# Reading the edits to a minibinder against ATP phosphoribosyltransferase

The target, ATP phosphoribosyltransferase from Carboxydothermus hydrogenoformans: MKNGLTFALPKGTLFPDTVRLLYKAGFLKKEEVLLESRKLVIKDGPYTFIICRPTDIPTFVEHGAADLGIVGKDVIEEQRREIFELLDLKYGKCHFAVAAPRDNPKVHDLGKLTEVRAASKFPEVTRRFFKGLGVRAEVIKMHGNVELAPLVGLADVIVDLVSTGRTLRENNLIEITKIMDITARLVANRVAARVYDREIKAIVKKFKNLVGGEKNEVNLK

The starting binder, 93 residues long: SEDFTPEDRAAKMEDFEMLFQDLADRLREAFPDENMDGVIADFREKAEQIAKRSLITAQILLIFLTKIALDEDLTQEEKMARQQALVEEYLNQ

Computed backbone of the complex, before any changes:
Amino acid sequence: MKNGLTFALPKGTLFPDTVRLLYKAGFLKKEEVLLESRKLVIKDGPYTFIICRPTDIPTFVEHGAADLGIVGKDVIEEQRREIFELLDLKYGKCHFAVAAPRDNPKVHDLGKLTEVRAASKFPEVTRRFFKGLGVRAEVIKMHGNVELAPLVGLADVIVDLVSTGRTLRENNLIEITKIMDITARLVANRVAARVYDREIKAIVKKFKNLVGGEKNEVNLK
Amino acid sequence: SEDFTPEDRAAKMEDFEMLFQDLADRLREAFPDENMDGVIADFREKAEQIAKRSLITAQILLIFLTKIALDEDLTQEEKMARQQALVEEYLNQ
């Protein structure tokens, strides 16, 4: 297939900034091509775009359905698929944290624990974090409502993404420690990165210039 | 590999349906002078068989079939030959 690269793009909160980046980098004729599409697979000029769930992006990239993907660092770290991470895109900021009930102070200092029960939607991130601390962790995988686990006695702490902290405060939880900062990342299929090395390096350079620091007036907002 | 709740599986099936509808539309667009109903039905049956083994694999197949349908460098004959070969390859995995 000789048309140009395929991008896997995240549905949800990252989508508007992702579309803006692609437009400003010259990969879209206009933002409406993606913002107003009813299709999940869209061609615009030589480029193809797959709009999909963030959790599917590393698999689509790994298997070559897409050459490139844009996805949150949270998904990348939870799945650890065999893909290259090429660039921090700087948008979609949040962080992983350990949170605990305000009224359970014996778990507020993680350095004093020998063991813990932790509930999370992100069991692999959670296991690695507590292993790195030397804390024996029983990780309870949950698909949602993680903040309820300490309330009903299923866990001592949670591991989750935090943006503003509102959900934590509403559930009488406090942030104990930050695990890592999360932003959207550009990822690549390992074979495509080799075969299309020049083209992909040029894309990385374009994106890097567009998502530069605060002194760079060319940002996505 | 992935443990799905009933809700997660329903959401993944919804994605499969949307991808298949995209493919069906693109097949009719790519072969405008042919009645594609038989080909579409055949591809659906085979994609569903693959989905029983792996829903994500079936989704990947649908994406590739759609990319073939959209390929401006291929003739209609080349598109269909590649699509049929790919479906057969995935069935034999």

The site has two parts. Binder helix 1 runs past the target's L40 and a charged group made up of K11, K39, R53 and D56. Binder helix 3 covers a more hydrophobic patch formed by target V41, I50, F60 and A65, and the loop after it reaches the target's N-terminus. All structures and binding outcomes here come from computation, not measurement.

Each mutant is built on and compared with the working design, meaning the best sequence so far.

## 1. Q59W+K67W

The predicted verdict on Q59W+K67W is a large loss. In the starting binder, Q59 rests on target F60, while K67 hydrogen bonds to target T6 and the backbone of A65. The mutant cannot be placed reliably, so its contacts are unknown. Two bulky indoles may simply keep helix 3 from seating.

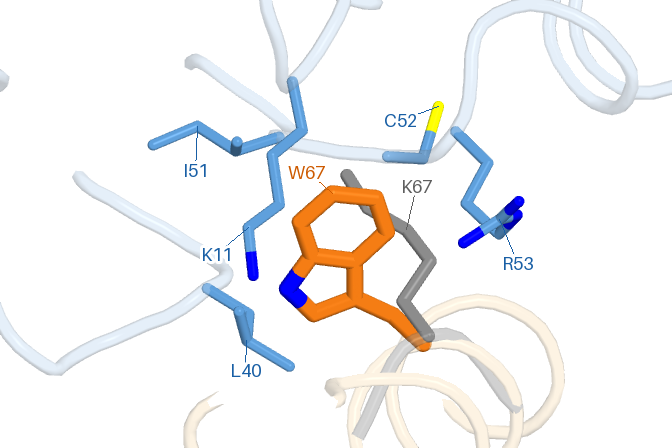
K67W near target K11, L40 and R53, with the old binder laid onto the new pose, the old side chain gray, the new one orange and target residues blue. Dashes in these pictures mark polar contacts in a single prediction; the text goes by what most predictions agree on, which may be fewer bonds.

## 2. I56Y+K67W

Swapping in I56Y+K67W is expected to leave a weaker binder. Binder Y56 keeps the isoleucine's contacts with target D56, T59 and F60 and adds a hydrogen bond to D56. Binder W67 lies against target M1 and K2, giving up the lysine's bonds to T6 and A65. Losing that polar anchor is a plausible cause, though the two edits are not separated.

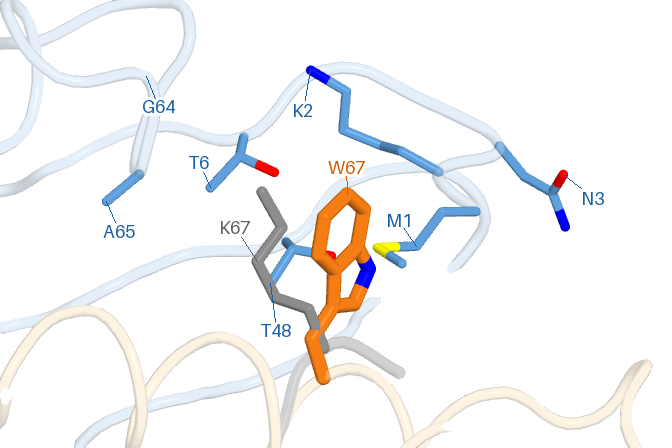
K67W with target M1, K2, T6 and A65.

## 3. A11Q+I56K+Q59Y+I60Q

For binding, A11Q+I56K+Q59Y+I60Q presumably makes the mutant far inferior to the working design. Beforehand, the backbone of binder A11 bonds to target R53, and binder I56, Q59 and I60 all touch target F60. Afterward there is no dependable pose. Replacing both isoleucines with polar side chains probably strips hydrophobic cover from that ring.

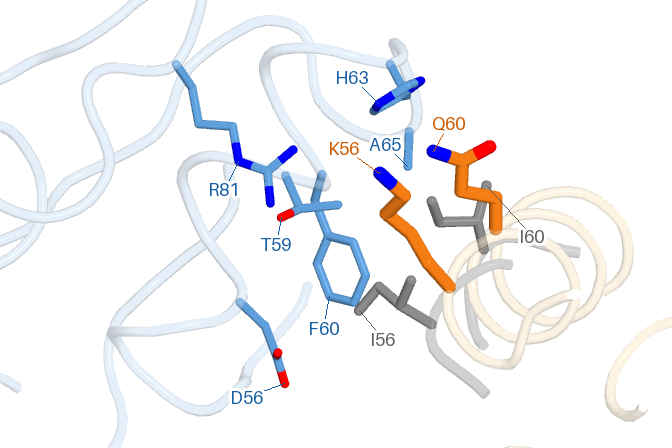
I56K and I60Q with target D56, T59, F60 and H63.

## 4. D8S+I60H

For D8S+I60H, the computed call is much weakened binding. Binder D8 originally hydrogen bonds to target H143, and binder I60 sits against target F60 and H63. The mutant's placement is too uncertain to read. A polar imidazole could be a poor substitute for isoleucine here, but D8S may contribute too.

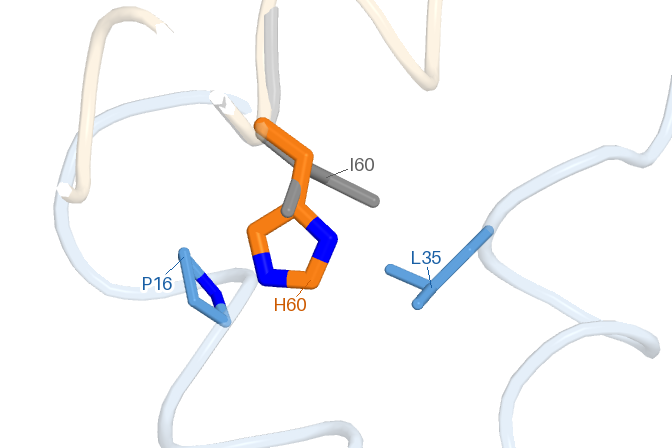
I60H near target P16 and L35, with the old binder laid onto the new pose.

## 5. I63W+F64W

The I63W+F64W mutant is predicted to bind far worse. Binder I63 normally fits against target I50 and F60, and binder F64 lies over target G64 and A65. No convincing complex emerges with the tryptophans, which suggests there is too little room for both.

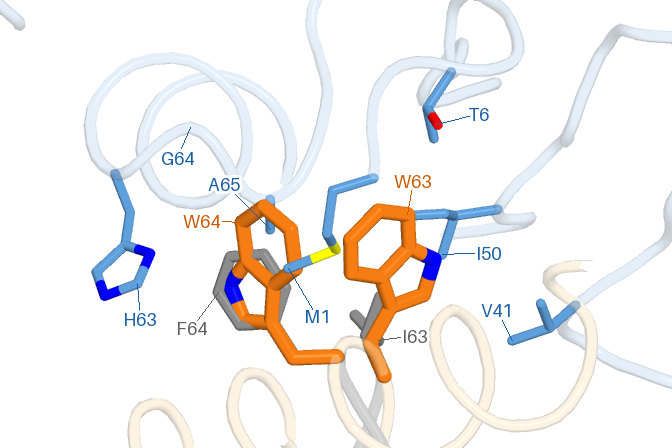
I63W and F64W with target V41, I50, G64 and A65.

## 6. D15Q+Q59R

The modelled effect of D15Q+Q59R is strongly unfavorable. The edits remove the charge that lets binder D15 form salt bridges with target K11 and R53, and put a positive one at a position next to target F60. With no trustworthy pose, a poorer match to this basic region is only an inference.

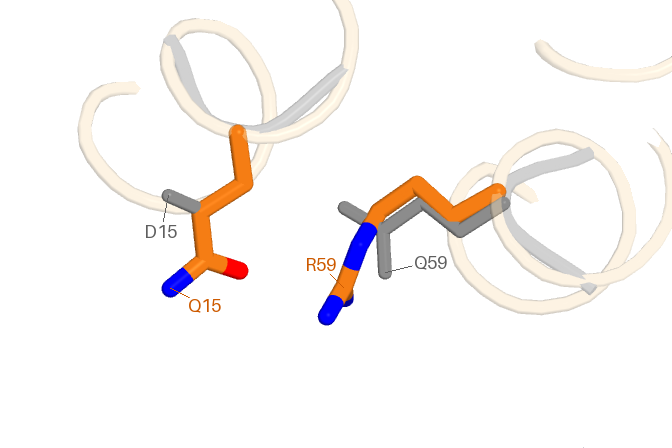
D15Q and Q59R, with the old binder laid onto the new pose and no target residue close enough to draw.

## 7. I50V+D71N

I50V+D71N comes out as a predicted gain. Binder position 50, on helix 2, has no lasting contact with the target in either form. Binder N71 keeps the aspartate's hydrogen bond to target N3, and binder D73 picks up one to the same residue. Removing a charge from this acidic loop may help it settle, although an indirect effect of V50 is also possible. Both edits enter the working design.

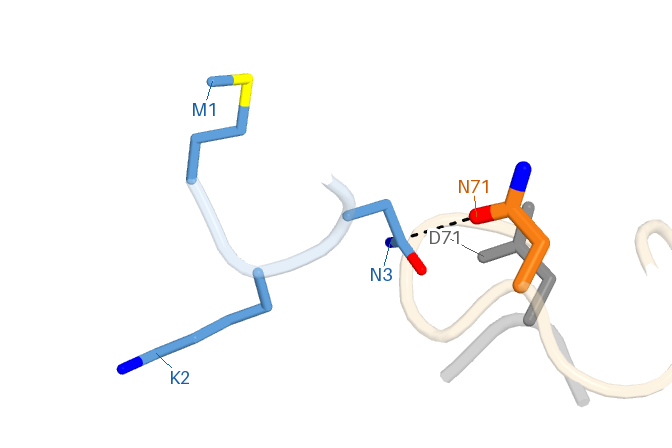
D71N with target M1, K2 and N3.

## 8. K67R+L70M

Swapping in K67R+L70M is expected to leave an equally good binder. Binder R67 bonds to the backbone of target G64 and A65 but lets go of T6, while binder M70 stays on target K43 and adds a backbone hydrogen bond to it. Elsewhere, binder E72 switches its salt bridge from target K43 to K2, and binder A11 and D15 lose polar links to target R53. The trades seem to cancel, and neither edit is kept.

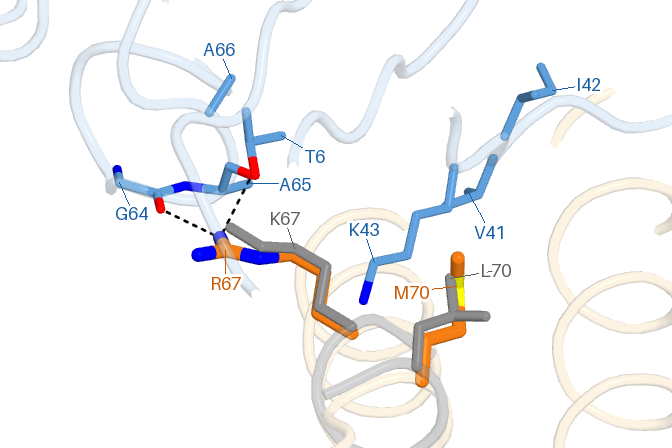
K67R and L70M with target T6, K43, G64 and A65.

## 9. D8A+K12H

In binding terms, D8A+K12H presumably makes the mutant superior to the working design. Binder D8 only grazes target H143 by now, so little is lost when A8 makes no steady contact. Binder H12 replaces the lysine's salt bridge to target D56 with a hydrogen bond and also leans on target R53. A mostly neutral ring may be a better neighbor for that arginine. Binder D15 also no longer sits close to the like charge of target D56. The pair is carried forward.

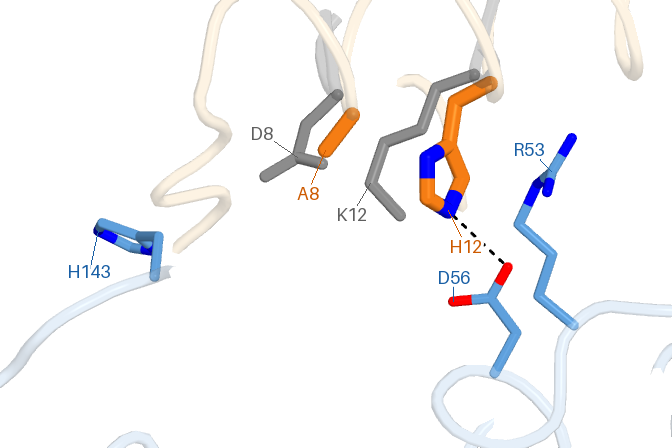
K12H and D8A with target R53, D56 and H143.

## 10. D15M+F64Y

The binding prediction for D15M+F64Y is sharply weakened relative to the working design. Methionine cannot reproduce binder D15's salt bridges to target K11 and R53, and tyrosine adds a hydroxyl to the ring covering target G64 and A65. The mutant finds no well-defined pose. As in mutant 6, losing the acid is a suspect, but again it has company.

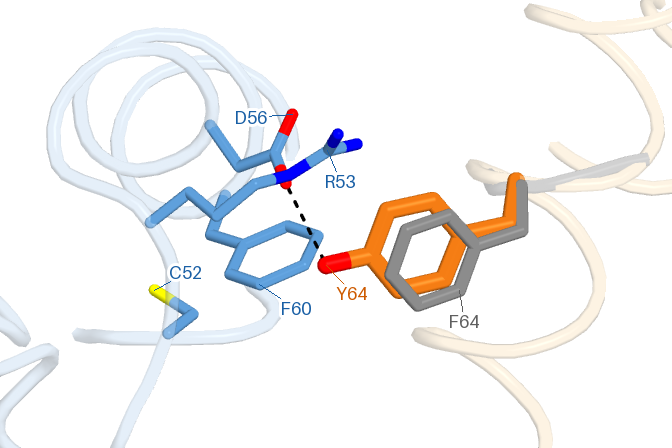
F64Y near target C52, R53, D56 and F60, with the old binder laid onto the new pose.

## 11. Q59H+F64K+K67R+E72D

The Q59H+F64K+K67R+E72D mutant is modelled to bind slightly better. Binder H59 rests on target F60, which the glutamine only brushes in the working design. Binder K64 still covers target G64 and A65 and adds a hydrogen bond to the backbone of H63. Binder R67 keeps the bonds to target T6 and A65, adding one to the G64 backbone and a salt bridge with target D67. Binder D72 preserves the bridge to target K43.

Binder I60 and I63 also reach target A65, while binder N71 and D73 lose their hydrogen bonds to target N3. All four edits are kept, with none singled out: K67R was also part of the neutral mutant 8.

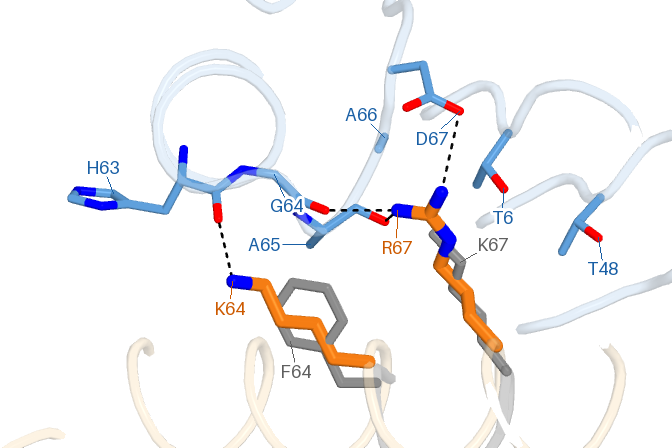
K67R and F64K with target T6, H63, G64, A65 and D67.

## 12. H12Q+D22M+N71H+D72A

The computed effect of H12Q+D22M+N71H+D72A is very unfavorable. Binder Q12 loses the hydrogen bond to target D56 and hardly reaches R53. Binder M22 and A72 give up salt bridges to target K39 and K43, respectively. M22 does spread across target K39, L40 and V41, and binder H71 bonds to target N3, but these additions apparently cannot repay the lost polar pairs.

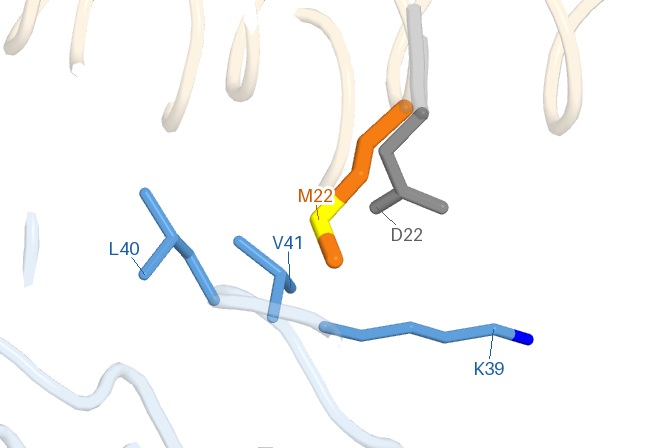
D22M with target K39, L40 and V41.

## 13. I63L+N71R

The predicted verdict on I63L+N71R is neutral. Binder L63 meets target I50, F60 and A65 just as isoleucine does, and binder R71 stays against target N3. The neighboring loop residues gain hydrogen bonds to N3, while binder D22 loses target K39. Position 63 seems to tolerate a similarly sized aliphatic residue. The working design stays as it is.

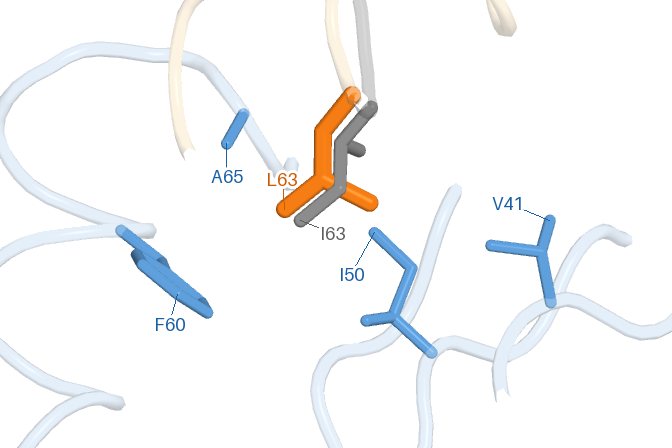
I63L with target V41, I50, F60 and A65.

## 14. D15Y+M18I+D22W+R26D

Swapping in D15Y+M18I+D22W+R26D is predicted to give a weaker binder. Binder Y15 contacts target L40, C52 and F60 and bonds to the I51 backbone, at the price of the bridges to K11 and R53. Binder I18 remains on target L40. Binder W22 touches target K39 without a salt bridge, and binder D26 supplies one but loses the arginine's bond to the target V41 backbone. Added packing again looks like poor compensation for charge pairing.

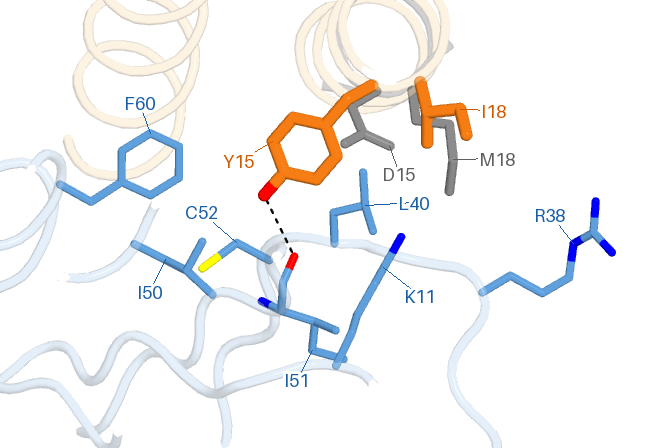
D15Y and M18I with target K11, L40, I51, C52 and F60.

## 15. D3S+D72F

As a binder, the D3S+D72F mutant is presumably on par with the working design. Binder S3 drops the salt bridge to target K141. Binder F72 drops the one to target K43, but lies across target M1, K2, N3, K43 and P46. That broad contact, plus new bonds from binder D22 to the backbone of target L40 and V41, may offset the losses. Neither edit is adopted.

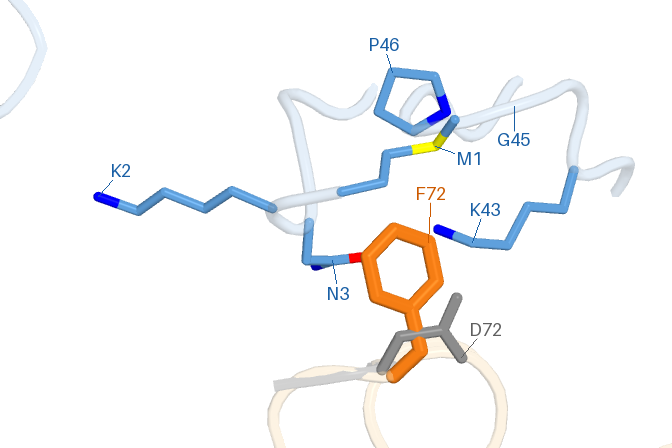
D72F with target M1, K2, N3, K43 and P46.

## 16. D22W+D72L

For D22W+D72L, the computed call is greatly weakened binding. The acids that pair with target K39 and K43 are both gone, and the binder adopts a different pose. Binder W22 now meets target R117, V152, G153 and L154, while binder L72 has no persistent partner. Together with mutant 12, this suggests that removing both acids is costly.

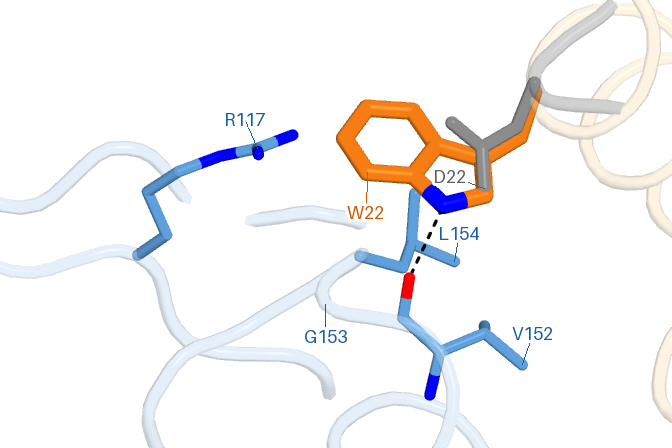
D22W with target R117, V152, G153 and L154, with the old binder laid onto the new pose.

## 17. M18Y+D72Y

The M18Y+D72Y mutant is expected to bind slightly worse. Binder Y18 keeps target L40, extends to R38 and K39, and bonds to the R38 backbone. Binder Y72 touches target M1 and K43 but forms no salt bridge. Other contacts slip: binder D3 loses its bridge to target K141, H12 its packing against target R53, and D15 its contact with target L40. The larger residues may nudge helix 1 out of its best fit.

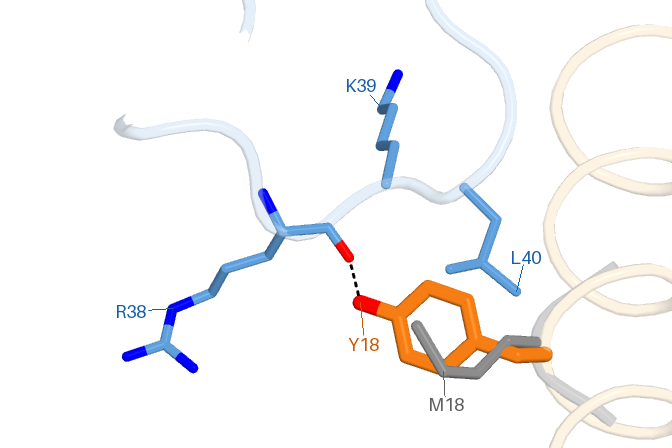
M18Y with target R38, K39 and L40.

## 18. R67W+D72Y

The modelled effect of R67W+D72Y is heavily unfavorable. Binder W67 lies against target K2, T6 and A65 but makes none of the arginine's hydrogen bonds, nor its bridge to target D67. Binder Y72 keeps only packing against target K43. Since mutant 17 also carries D72Y and suffers much less, the tryptophan is the likelier culprit.

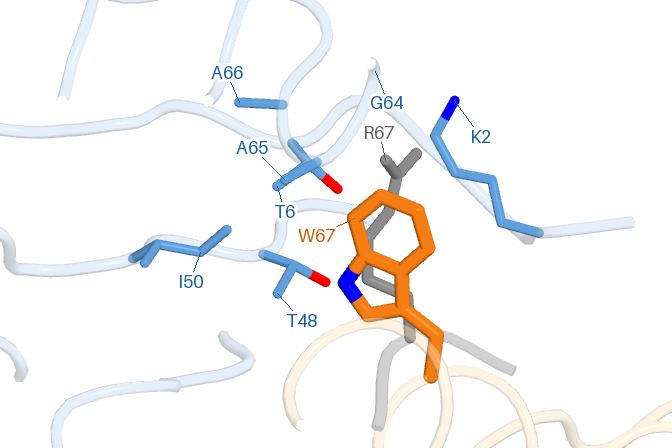
R67W with target K2, T6, G64 and A65.

## What this target wants from a binder

The best design overall is mutant 11, which carries D8A+K12H+I50V+Q59H+F64K+K67R+D71N+E72D and is predicted to bind far better than the start.

Its sequence: SEDFTPEARAAHMEDFEMLFQDLADRLREAFPDENMDGVIADFREKAEQVAKRSLITAHILLIKLTRIALNDDLTQEEKMARQQALVEEYLNQ

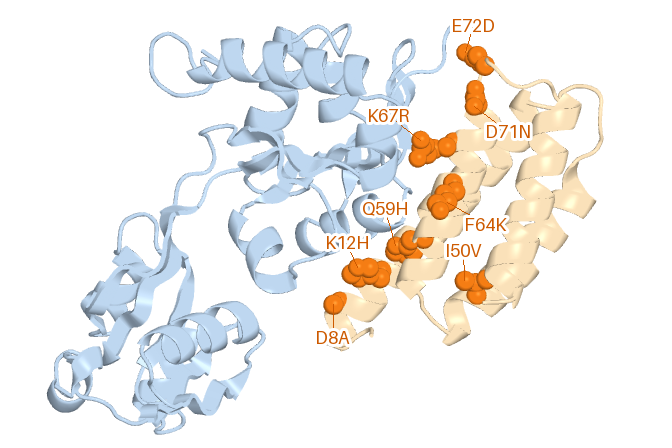
The final complex, with the target pale blue, the binder pale orange and side chains that differ from the start as orange spheres.

Every mutant combines edits, so preferences at single positions are inferences. On binder helix 3, the predictions favor medium-sized aliphatic residues over the patch around target F60 and A65: isoleucine at 60, and isoleucine or leucine at 63. Around them, binder H59 can rest on target F60, and K64 offers both packing and a hydrogen bond. Binder position 67 does best with a long, positive hydrogen bond donor, lysine or arginine, facing target T6 and the loop from G64 to D67.

On binder helix 1, the predictions favor acids opposite the target's basic residues, with D15 facing target K11 and R53, and D22 and D25 facing target K39. Binder H12 suits the target's R53 and D56 pair, while binder M18 and L19 cover target L40. In the loop after helix 3, an acid at 72 pairs with target K43, although phenylalanine is tolerated in one combination.

The binder changes to avoid, by these predictions, are tryptophan at 67, paired tryptophans at 63 and 64, polar residues at 60, loss of the acid at 15, and removal of the acids at 22 and 72 together.